Biochemist: The target is the symmetrical bis(5'-nucleosyl)-tetraphosphatase from Salimicrobium: MNTNREVLKEFVRPHLTEERFRHTIRVTDTAHQLSGRFGGDSDKIEEAGMLHDYAKFRPKEEMARWISGSVELPKDLLDYSPVLWHGPVAVKMLEKEWGPLQPEVRTAIASHTTGKAHMSLYDKIIFLADYIEPARAFPGVEEVREIAEESLDRACLAALTNTIGFLMKKKQTVYPDTFHAYNELQRKQEEHYG

The starting binder is a nanobody, numbered sequentially along its chain: QVQLVESGGGLVQAGGSLRLSCGASGTIERIYLMGWYRQASGKQRELVASIIGLVSLKYADSVKGRFTISRDNAKNTVYLQMNSLKPEDTAVYYCKAVLSPNGEINDYWGQGTQVTVSS

Co-folded model of the target and the binder:
Amino acid sequence: MNTNREVLKEFVRPHLTEERFRHTIRVTDTAHQLSGRFGGDSDKIEEAGMLHDYAKFRPKEEMARWISGSVELPKDLLDYSPVLWHGPVAVKMLEKEWGPLQPEVRTAIASHTTGKAHMSLYDKIIFLADYIEPARAFPGVEEVREIAEESLDRACLAALTNTIGFLMKKKQTVYPDTFHAYNELQRKQEEHYG
Amino acid sequence: QVQLVESGGGLVQAGGSLRLSCGASGTIERIYLMGWYRQASGKQRELVASIIGLVSLKYADSVKGRFTISRDNAKNTVYLQMNSLKPEDTAVYYCKAVLSPNGEINDYWGQGTQVTVSS
Repeated sequence: MNTNREVLKEFVRPHLTEERFRHTIRVTDTAHQLSGRFGGDSDKIEEAGMLHDYAKFRPKEEMARWISGSVELPKDLLDYSPVLWHGPVAVKMLEKEWGPLQPEVRTAIASHTTGKAHMSLYDKIIFLADYIEPARAFPGVEEVREIAEESLDRACLAALTNTIGFLMKKKQTVYPDTFHAYNELQRKQEEHYG
Repeated sequence: QVQLVESGGGLVQAGGSLRLSCGASGTIERIYLMGWYRQASGKQRELVASIIGLVSLKYADSVKGRFTISRDNAKNTVYLQMNSLKPEDTAVYYCKAVLSPNGEINDYWGQGTQVTVSS
């Protein structure tokens, strides 16, 4: 029995719906599969995956107070969809309720929805695992899964491209970090093939 | 070596109270969980109460409202306040911790302390 998984399950379960808890398990398992292909410390992958949605169902007013009151959190998050808040807020809540987070776990949780410039291996793995876990059925996901068999960066770029395109078609705002993630990976792709 | 030392068990009449204590000693980098399990004669060991991470509490349904778990982080010590005790609470109570002495996470158990509740 994986002692870390069972403690993490007991810790997160009271804060998640049943569907979100199953999603958390699928993301974590998918992240381990990606880590098997692309590297990384399995304990860091486990912790980041299991904790990534910790703040998902906290009241929006509570999350807004965390963002307003935390020196480290960018205040412009408040100008964007609350769907983007739970990653950064979860880090602050986890530091008070769970314990200290290793830097790689911290950033992977914080950026799992939006991406960011200079994503680490762990940032990329958790971001991508959340996008491709087996229960995702939205258009375009299977192509990203196929790319993920070969390249973490190309799969992340494809996921970012799909996300930005979707938001623009719906005439919704795109958080700046998502564009930074896209641009960095796109430049790297052009250098590699250009 | 990590050791868990339990104390506070004993004999008490129904309706009475006891307070159990469990200290973790040795080299400890981080504690992920501390808690109490119990095993009545002829039964399986069951969770009574635990603290997970820094603030998350879990209680068995049979003890909610009567038992309170708490912790002194400075002493790596967990307590179980048991009020309104019933004969059904009679068991050996075991302290459990999930902790890392040097980065490797393992389960640790105390030797147990007897709680006997007379009718």

Structural biologist: Every structure and every effect on binding here comes from computation, not measurement.

Biochemist: The first variant makes I52F and L54S in CDR2. I52 rests on target E10 and F11, while L54 lies against target E97, W98 and G99 and shares a backbone hydrogen bond with E97. Would the complex be more or less stable?

Structural biologist: Much less stable, by prediction, with no reliable binding arrangement. Phenylalanine may crowd its site, and serine gives up nonpolar surface, but either could be responsible. We keep the starting design.

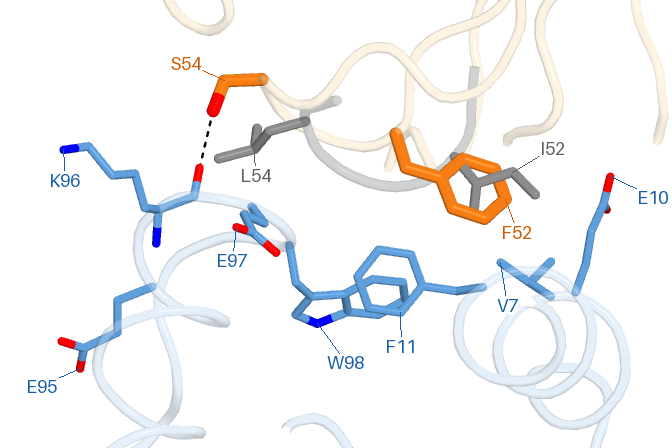
I52F and L54S near target E10, F11, E97 and W98, with old side chains gray, new ones orange and target residues blue. Here and below, any dashes link polar atoms that lie close in one sampled model; only those that persist from model to model count as bonds in the text.

Biochemist: G53 in CDR2 grazes target E97 and W98, and V98 in CDR3 sits against target T3 and V7. Do G53Y and V98A push affinity up or down?

Structural biologist: Predicted affinity goes sharply down, and the binder's placement is uncertain. There may be no room for tyrosine, or alanine may leave a gap over target V7.

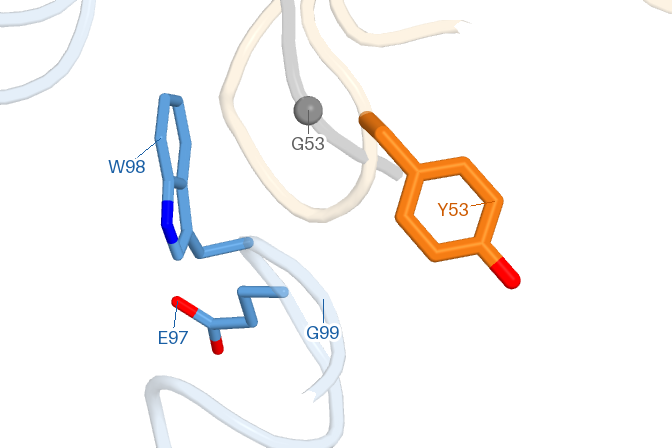
G53Y, overlaid on the earlier design's pose, beside target E97, W98 and G99.

Biochemist: L54A shortens the leucine on target E97, W98 and G99, and D107N neutralizes a CDR3 residue that just brushes target T3. True or false: together they would favor binding.

Structural biologist: False; they are expected to disfavor it strongly, and no trustworthy complex emerges. I suspect the loss of leucine, which has far more contact, though D107N isn't tested alone.

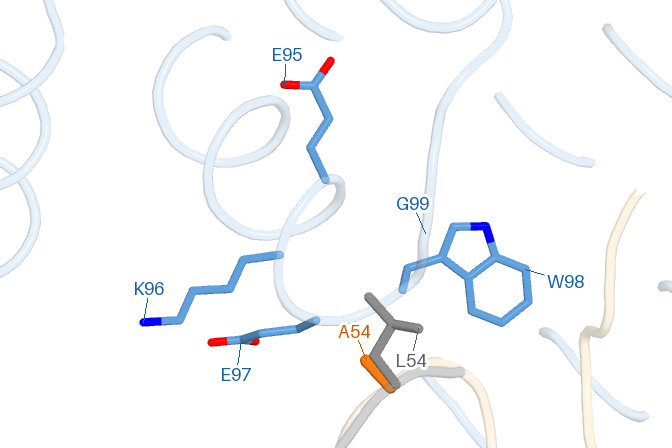
L54A next to target E97, W98 and G99.

Biochemist: Take L54I at that same site, with S56T, where the CDR2 serine touches target F11. Is that a gain of affinity?

Structural biologist: No, modelled affinity falls. Both residues keep their partners, and binder R30 gains a hydrogen bond to the backbone of target W98, so the contacts don't explain it. Both new side chains branch close to the backbone, which may fit less comfortably.

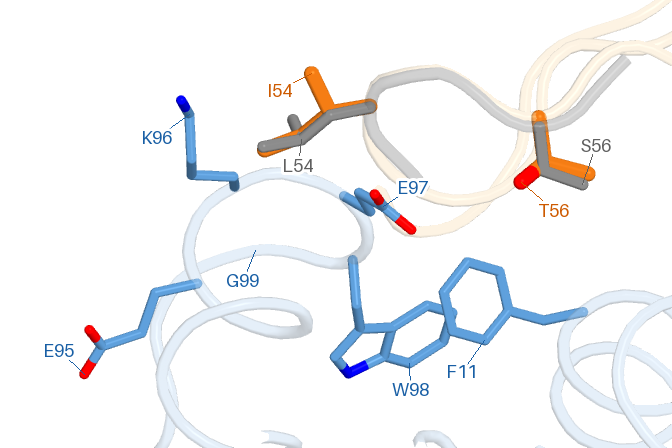
L54I and S56T with target F11, E97, W98 and G99.

Biochemist: Y32 in CDR1 leans on target W98, and I105 in CDR3 on target N4. With Y32N and I105F, is binding tightened or loosened?

Structural biologist: Greatly tightened, the prediction says. N32 still touches W98 and adds a hydrogen bond to target N4, while F105 covers target N4 and D43. Elsewhere, binder R30 forms a salt bridge with target E47, I52 reaches target V7, and L54 gains a backbone hydrogen bond with target W98. A compact amide and a broad ring may together seat the binder more snugly. This becomes the best design so far.

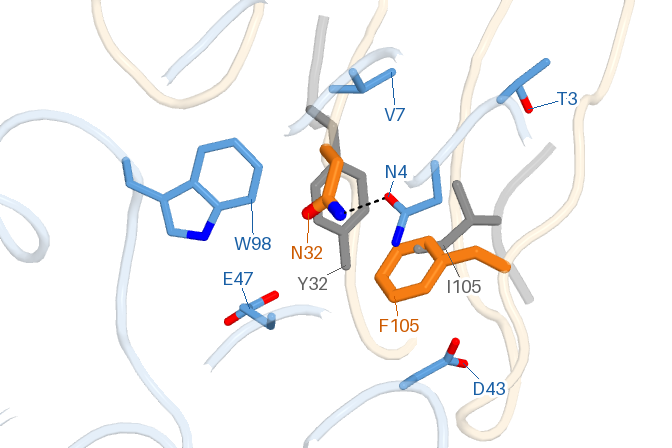
Y32N and I105F among target N4, D43 and W98.

Biochemist: Binder R30 now pairs with target E47, hydrogen-bonds to the backbone of target P100 and touches target Q102. I52 contacts target V7, E10, F11 and W98. Would R30I and I52P make the complex more or less stable?

Structural biologist: Far less stable in the model, which finds no convincing pose. Isoleucine cannot make arginine's polar bonds, and proline could distort CDR2, so both are plausible causes.

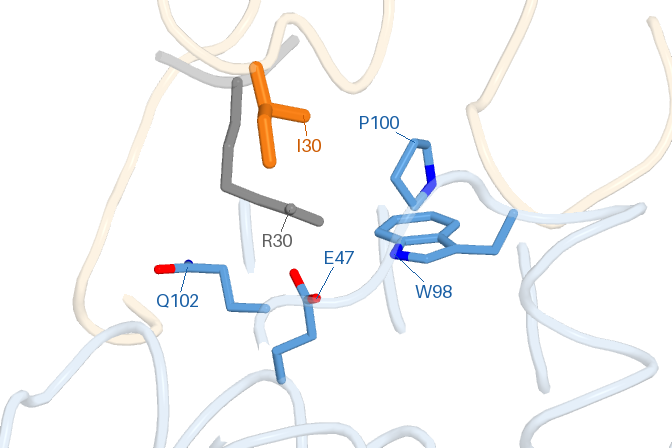
R30I, overlaid on the earlier design's pose, near target E47, P100 and Q102.

Biochemist: In CDR3, S100 hardly reaches target D43, and D107 touches and hydrogen-bonds to target T3. What's your opinion of S100R with D107T: affinity up or down?

Structural biologist: Up, as computed. R100 makes a salt bridge with target D43, while T107 has no lasting contact. Binder L54 loses its backbone bond to target W98, and binder V98 its contact with target N4. Adding a positive charge and removing a negative one probably suits this acidic surface. Both changes join the best design so far.

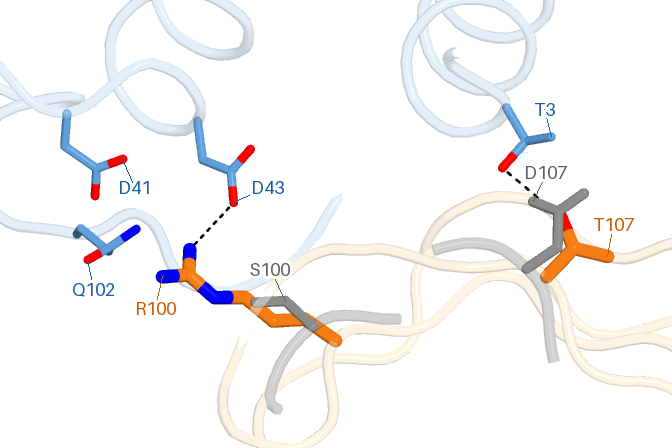
S100R and D107T with target T3, D41 and D43.

Biochemist: N32 hydrogen-bonds to target N4 and touches target W98, while G103 in CDR3 skims target D43. True or false: N32Y with G103W would favor binding.

Structural biologist: False; predicted binding is much weaker. Y32 loses the N4 bond, lying against target W98 and G99 and bonding to the backbone of target P100. W103 meets target P100, L101 and Q102. Other contacts appear too, but binder L33 and I52 both leave target V7, and R30 loses its backbone partner. The bulky rings seem to shift the binder out of place.

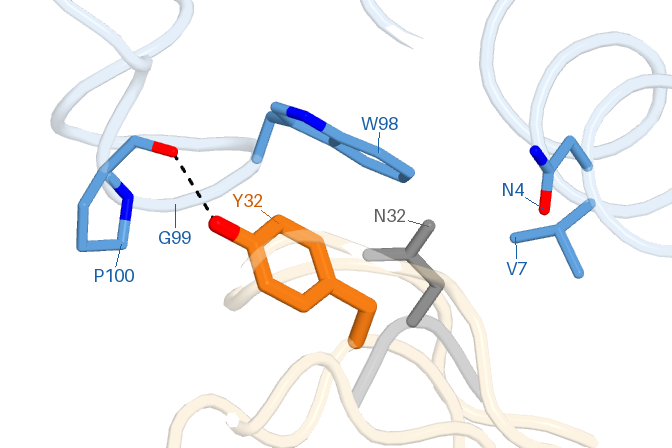
N32Y beside target N4, W98, G99 and P100.

Biochemist: I52 sits among target V7, E10, F11 and W98, with L54 alongside on target E97 through G99. Are I52L and L54N gain-of-affinity changes?

Structural biologist: No, expected affinity drops steeply, leaving no dependable docking arrangement. Asparagine puts a polar group where leucine covered a tryptophan, and the different branching at 52 might also matter.

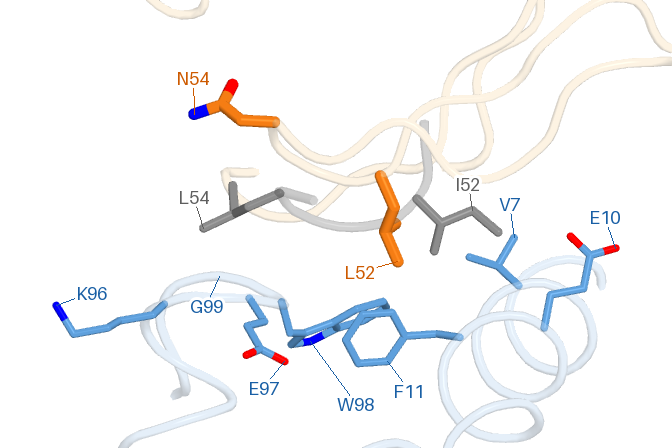
I52L and L54N, overlaid on the earlier design's pose, near target V7, F11, E97 and W98.

Biochemist: L33 in CDR1 rests on target V7, and G103 lightly touches target D43. Do L33P and G103H tighten or loosen binding?

Structural biologist: They loosen it greatly, by the look of the prediction, and the pose is unresolved. Proline removes a backbone hydrogen-bond donor and may disturb the binder's fold; histidine could strain the CDR3 turn.

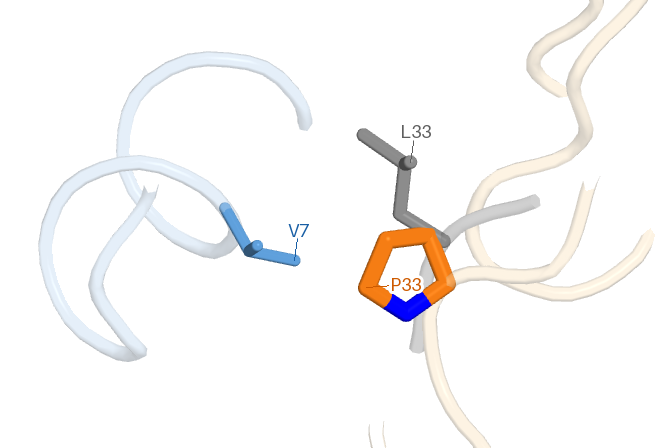
L33P opposite target V7.

Biochemist: Suppose L33W goes in over target V7, along with V55I in CDR2, whose valine touches target E97 and bonds to it backbone to backbone. More or less stable?

Structural biologist: About equally stable, computationally. W33 keeps target V7 and reaches target M1, and binder K96, V98 and T107 add contacts at target M1 or N2. However, I55 touches E97 without the backbone bond, and I52 loses V7. Gains and losses may cancel, and the best design so far stands.

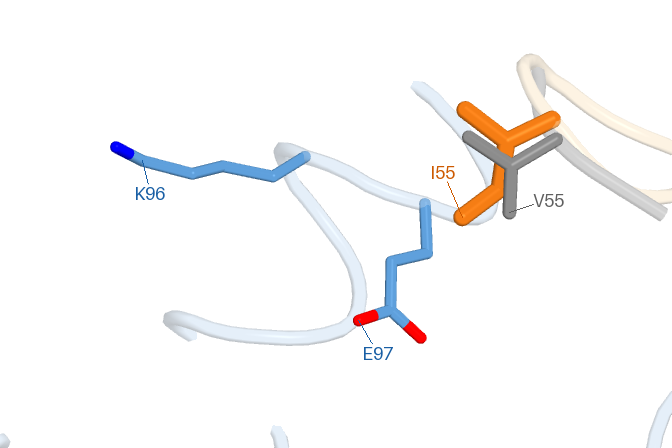
V55I beside target K96 and E97.

Biochemist: Consider L54T, replacing the leucine against target E97, W98 and G99, and G103A, at the edge of target D43. Does affinity move up or down?

Structural biologist: Down, in the prediction. T54 hydrogen-bonds to the backbone of target K96 and E97 but loses leucine's packing, and binder V55 loses its backbone bond. A103 still only grazes D43. Binder R100 gains a salt bridge with target D41, yet the new polar bonds apparently don't make up for the lost nonpolar cover.

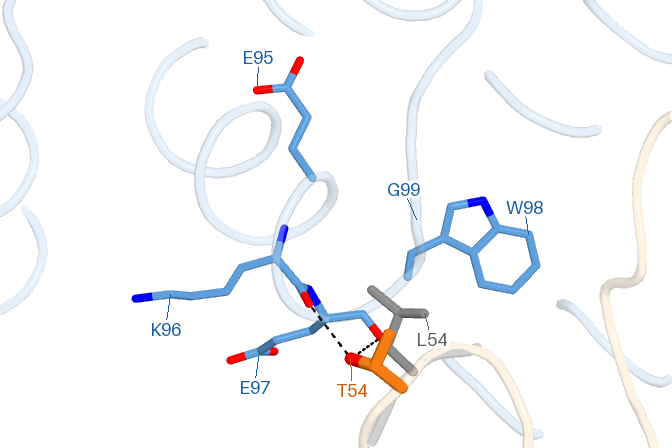
L54T with target K96, E97, W98 and G99.

Biochemist: I52V trims the side chain touching target V7, E10, F11 and W98, and V55H replaces the valine lying on and backbone-bonded to target E97. True or false: this favors binding.

Structural biologist: False; it is predicted to disfavor binding. V52 no longer reaches target W98, and H55 touches E97 without the backbone bond. Either loss could loosen CDR2's hold.

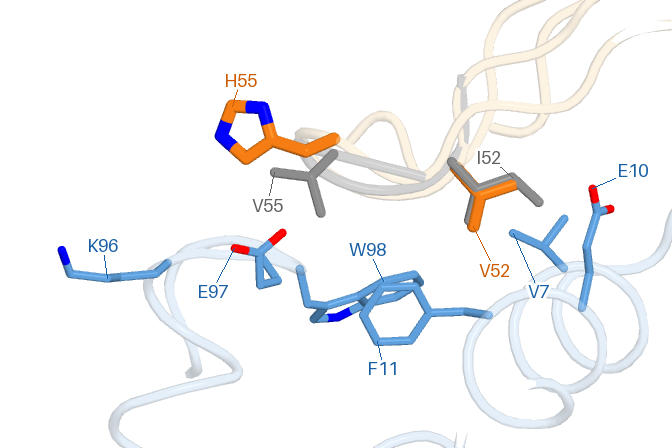
I52V and V55H near target V7, F11, E97 and W98.

Biochemist: In the best design so far, R30 bonds to the backbone of target P100, and N32 bonds to target N4 while touching target W98. Is R30H with N32H a gain of affinity?

Structural biologist: No, computed affinity is far lower. H30 bonds to the backbone of target W98 instead and lies on target G99 and P100. H32 keeps W98 but loses N4. Despite some new CDR3 contacts, binder I52 leaves target V7, S56 leaves target F11, and V55 loses its backbone bond. As with tyrosine, a ring at 32 may displace the binder, though R30H could contribute.

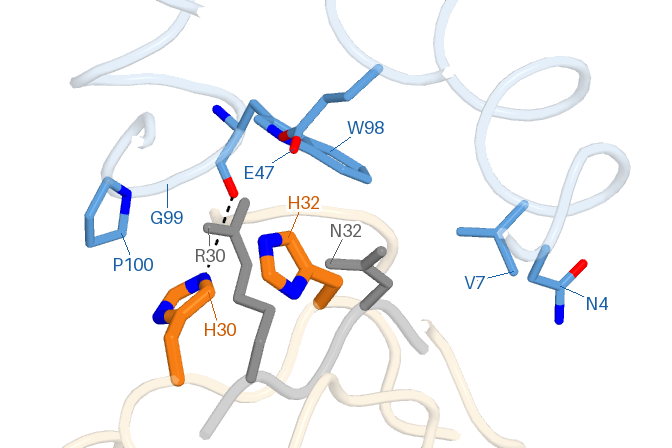
R30H and N32H among target N4, W98, G99 and P100.

Biochemist: Binder R100 forms a salt bridge with target D43, and its neighbor P101 has no consistent target contact. With R100K and P101A, is binding tightened or loosened?

Structural biologist: Tightened, judging by the model. K100 keeps the salt bridge and A101 stays clear of the target, so the contacts offer no explanation. Removing proline might let CDR3 settle more easily. Both changes are kept in the best design so far.

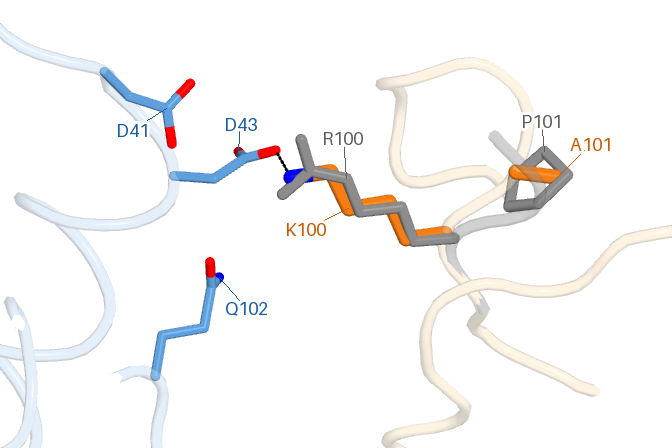
R100K and P101A near target D41 and D43.

Biochemist: In that design, R30 pairs with target E47 and bonds to the backbone of target P100, and T107 bonds to the backbone of target N2. Would R30H and T107A make the complex more or less stable?

Structural biologist: Less stable, according to the prediction. H30 merely touches target Q102, and A107 scarcely meets target M1 and N2. Losing the salt bridge and those hydrogen bonds is the likely cause, so neither change is kept.

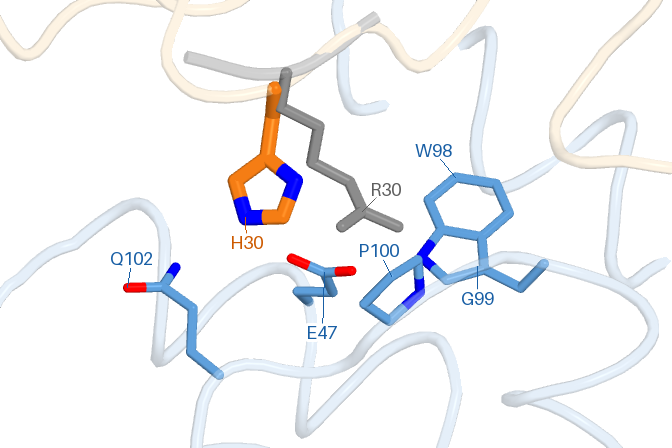
R30H beside target E47, P100 and Q102.

Biochemist: Which design is best overall?

Structural biologist: The one carrying Y32N, S100K, P101A, I105F and D107T. It has a confidently modelled interface and is predicted to bind far better than the start.

Its sequence is: QVQLVESGGGLVQAGGSLRLSCGASGTIERINLMGWYRQASGKQRELVASIIGLVSLKYADSVKGRFTISRDNAKNTVYLQMNSLKPEDTAVYYCKAVLKANGEFNTYWGQGTQVTVSS

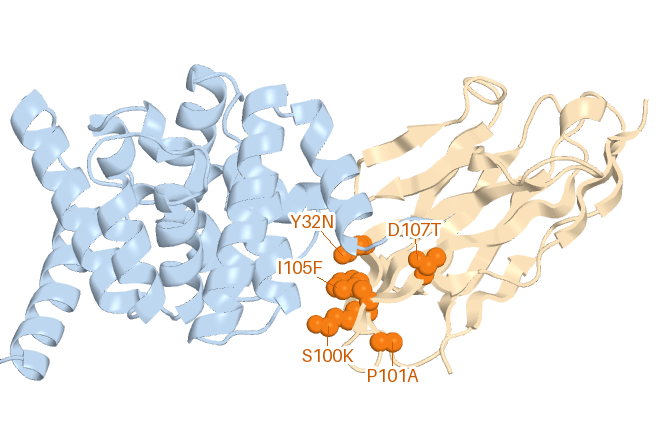
The whole final complex, with the target pale blue, the binder pale orange and side chains that differ from the start as orange spheres.

Biochemist: So what does this target want from a binder?

Structural biologist: The predictions favor a nonpolar core over target V7, F11 and W98, supplied by binder L33, I52, L54 and V98, with the backbones of L54 and V55 bonded to target E97. Around it, they favor positive side chains facing acids: binder R30 to target E47, K58 to target E10, and K100 to target D43. They also favor a small amide at binder 32 and an aromatic ring at 105, both meeting target N4, with binder K96 and T107 hydrogen-bonding to target N2.

They argue against replacing binder I52, L54 or R30, putting rings at 32, crowding the glycines at 53 and 103, or placing proline at 33 or 52. All the changes come in pairs, so these preferences for single positions remain inferences.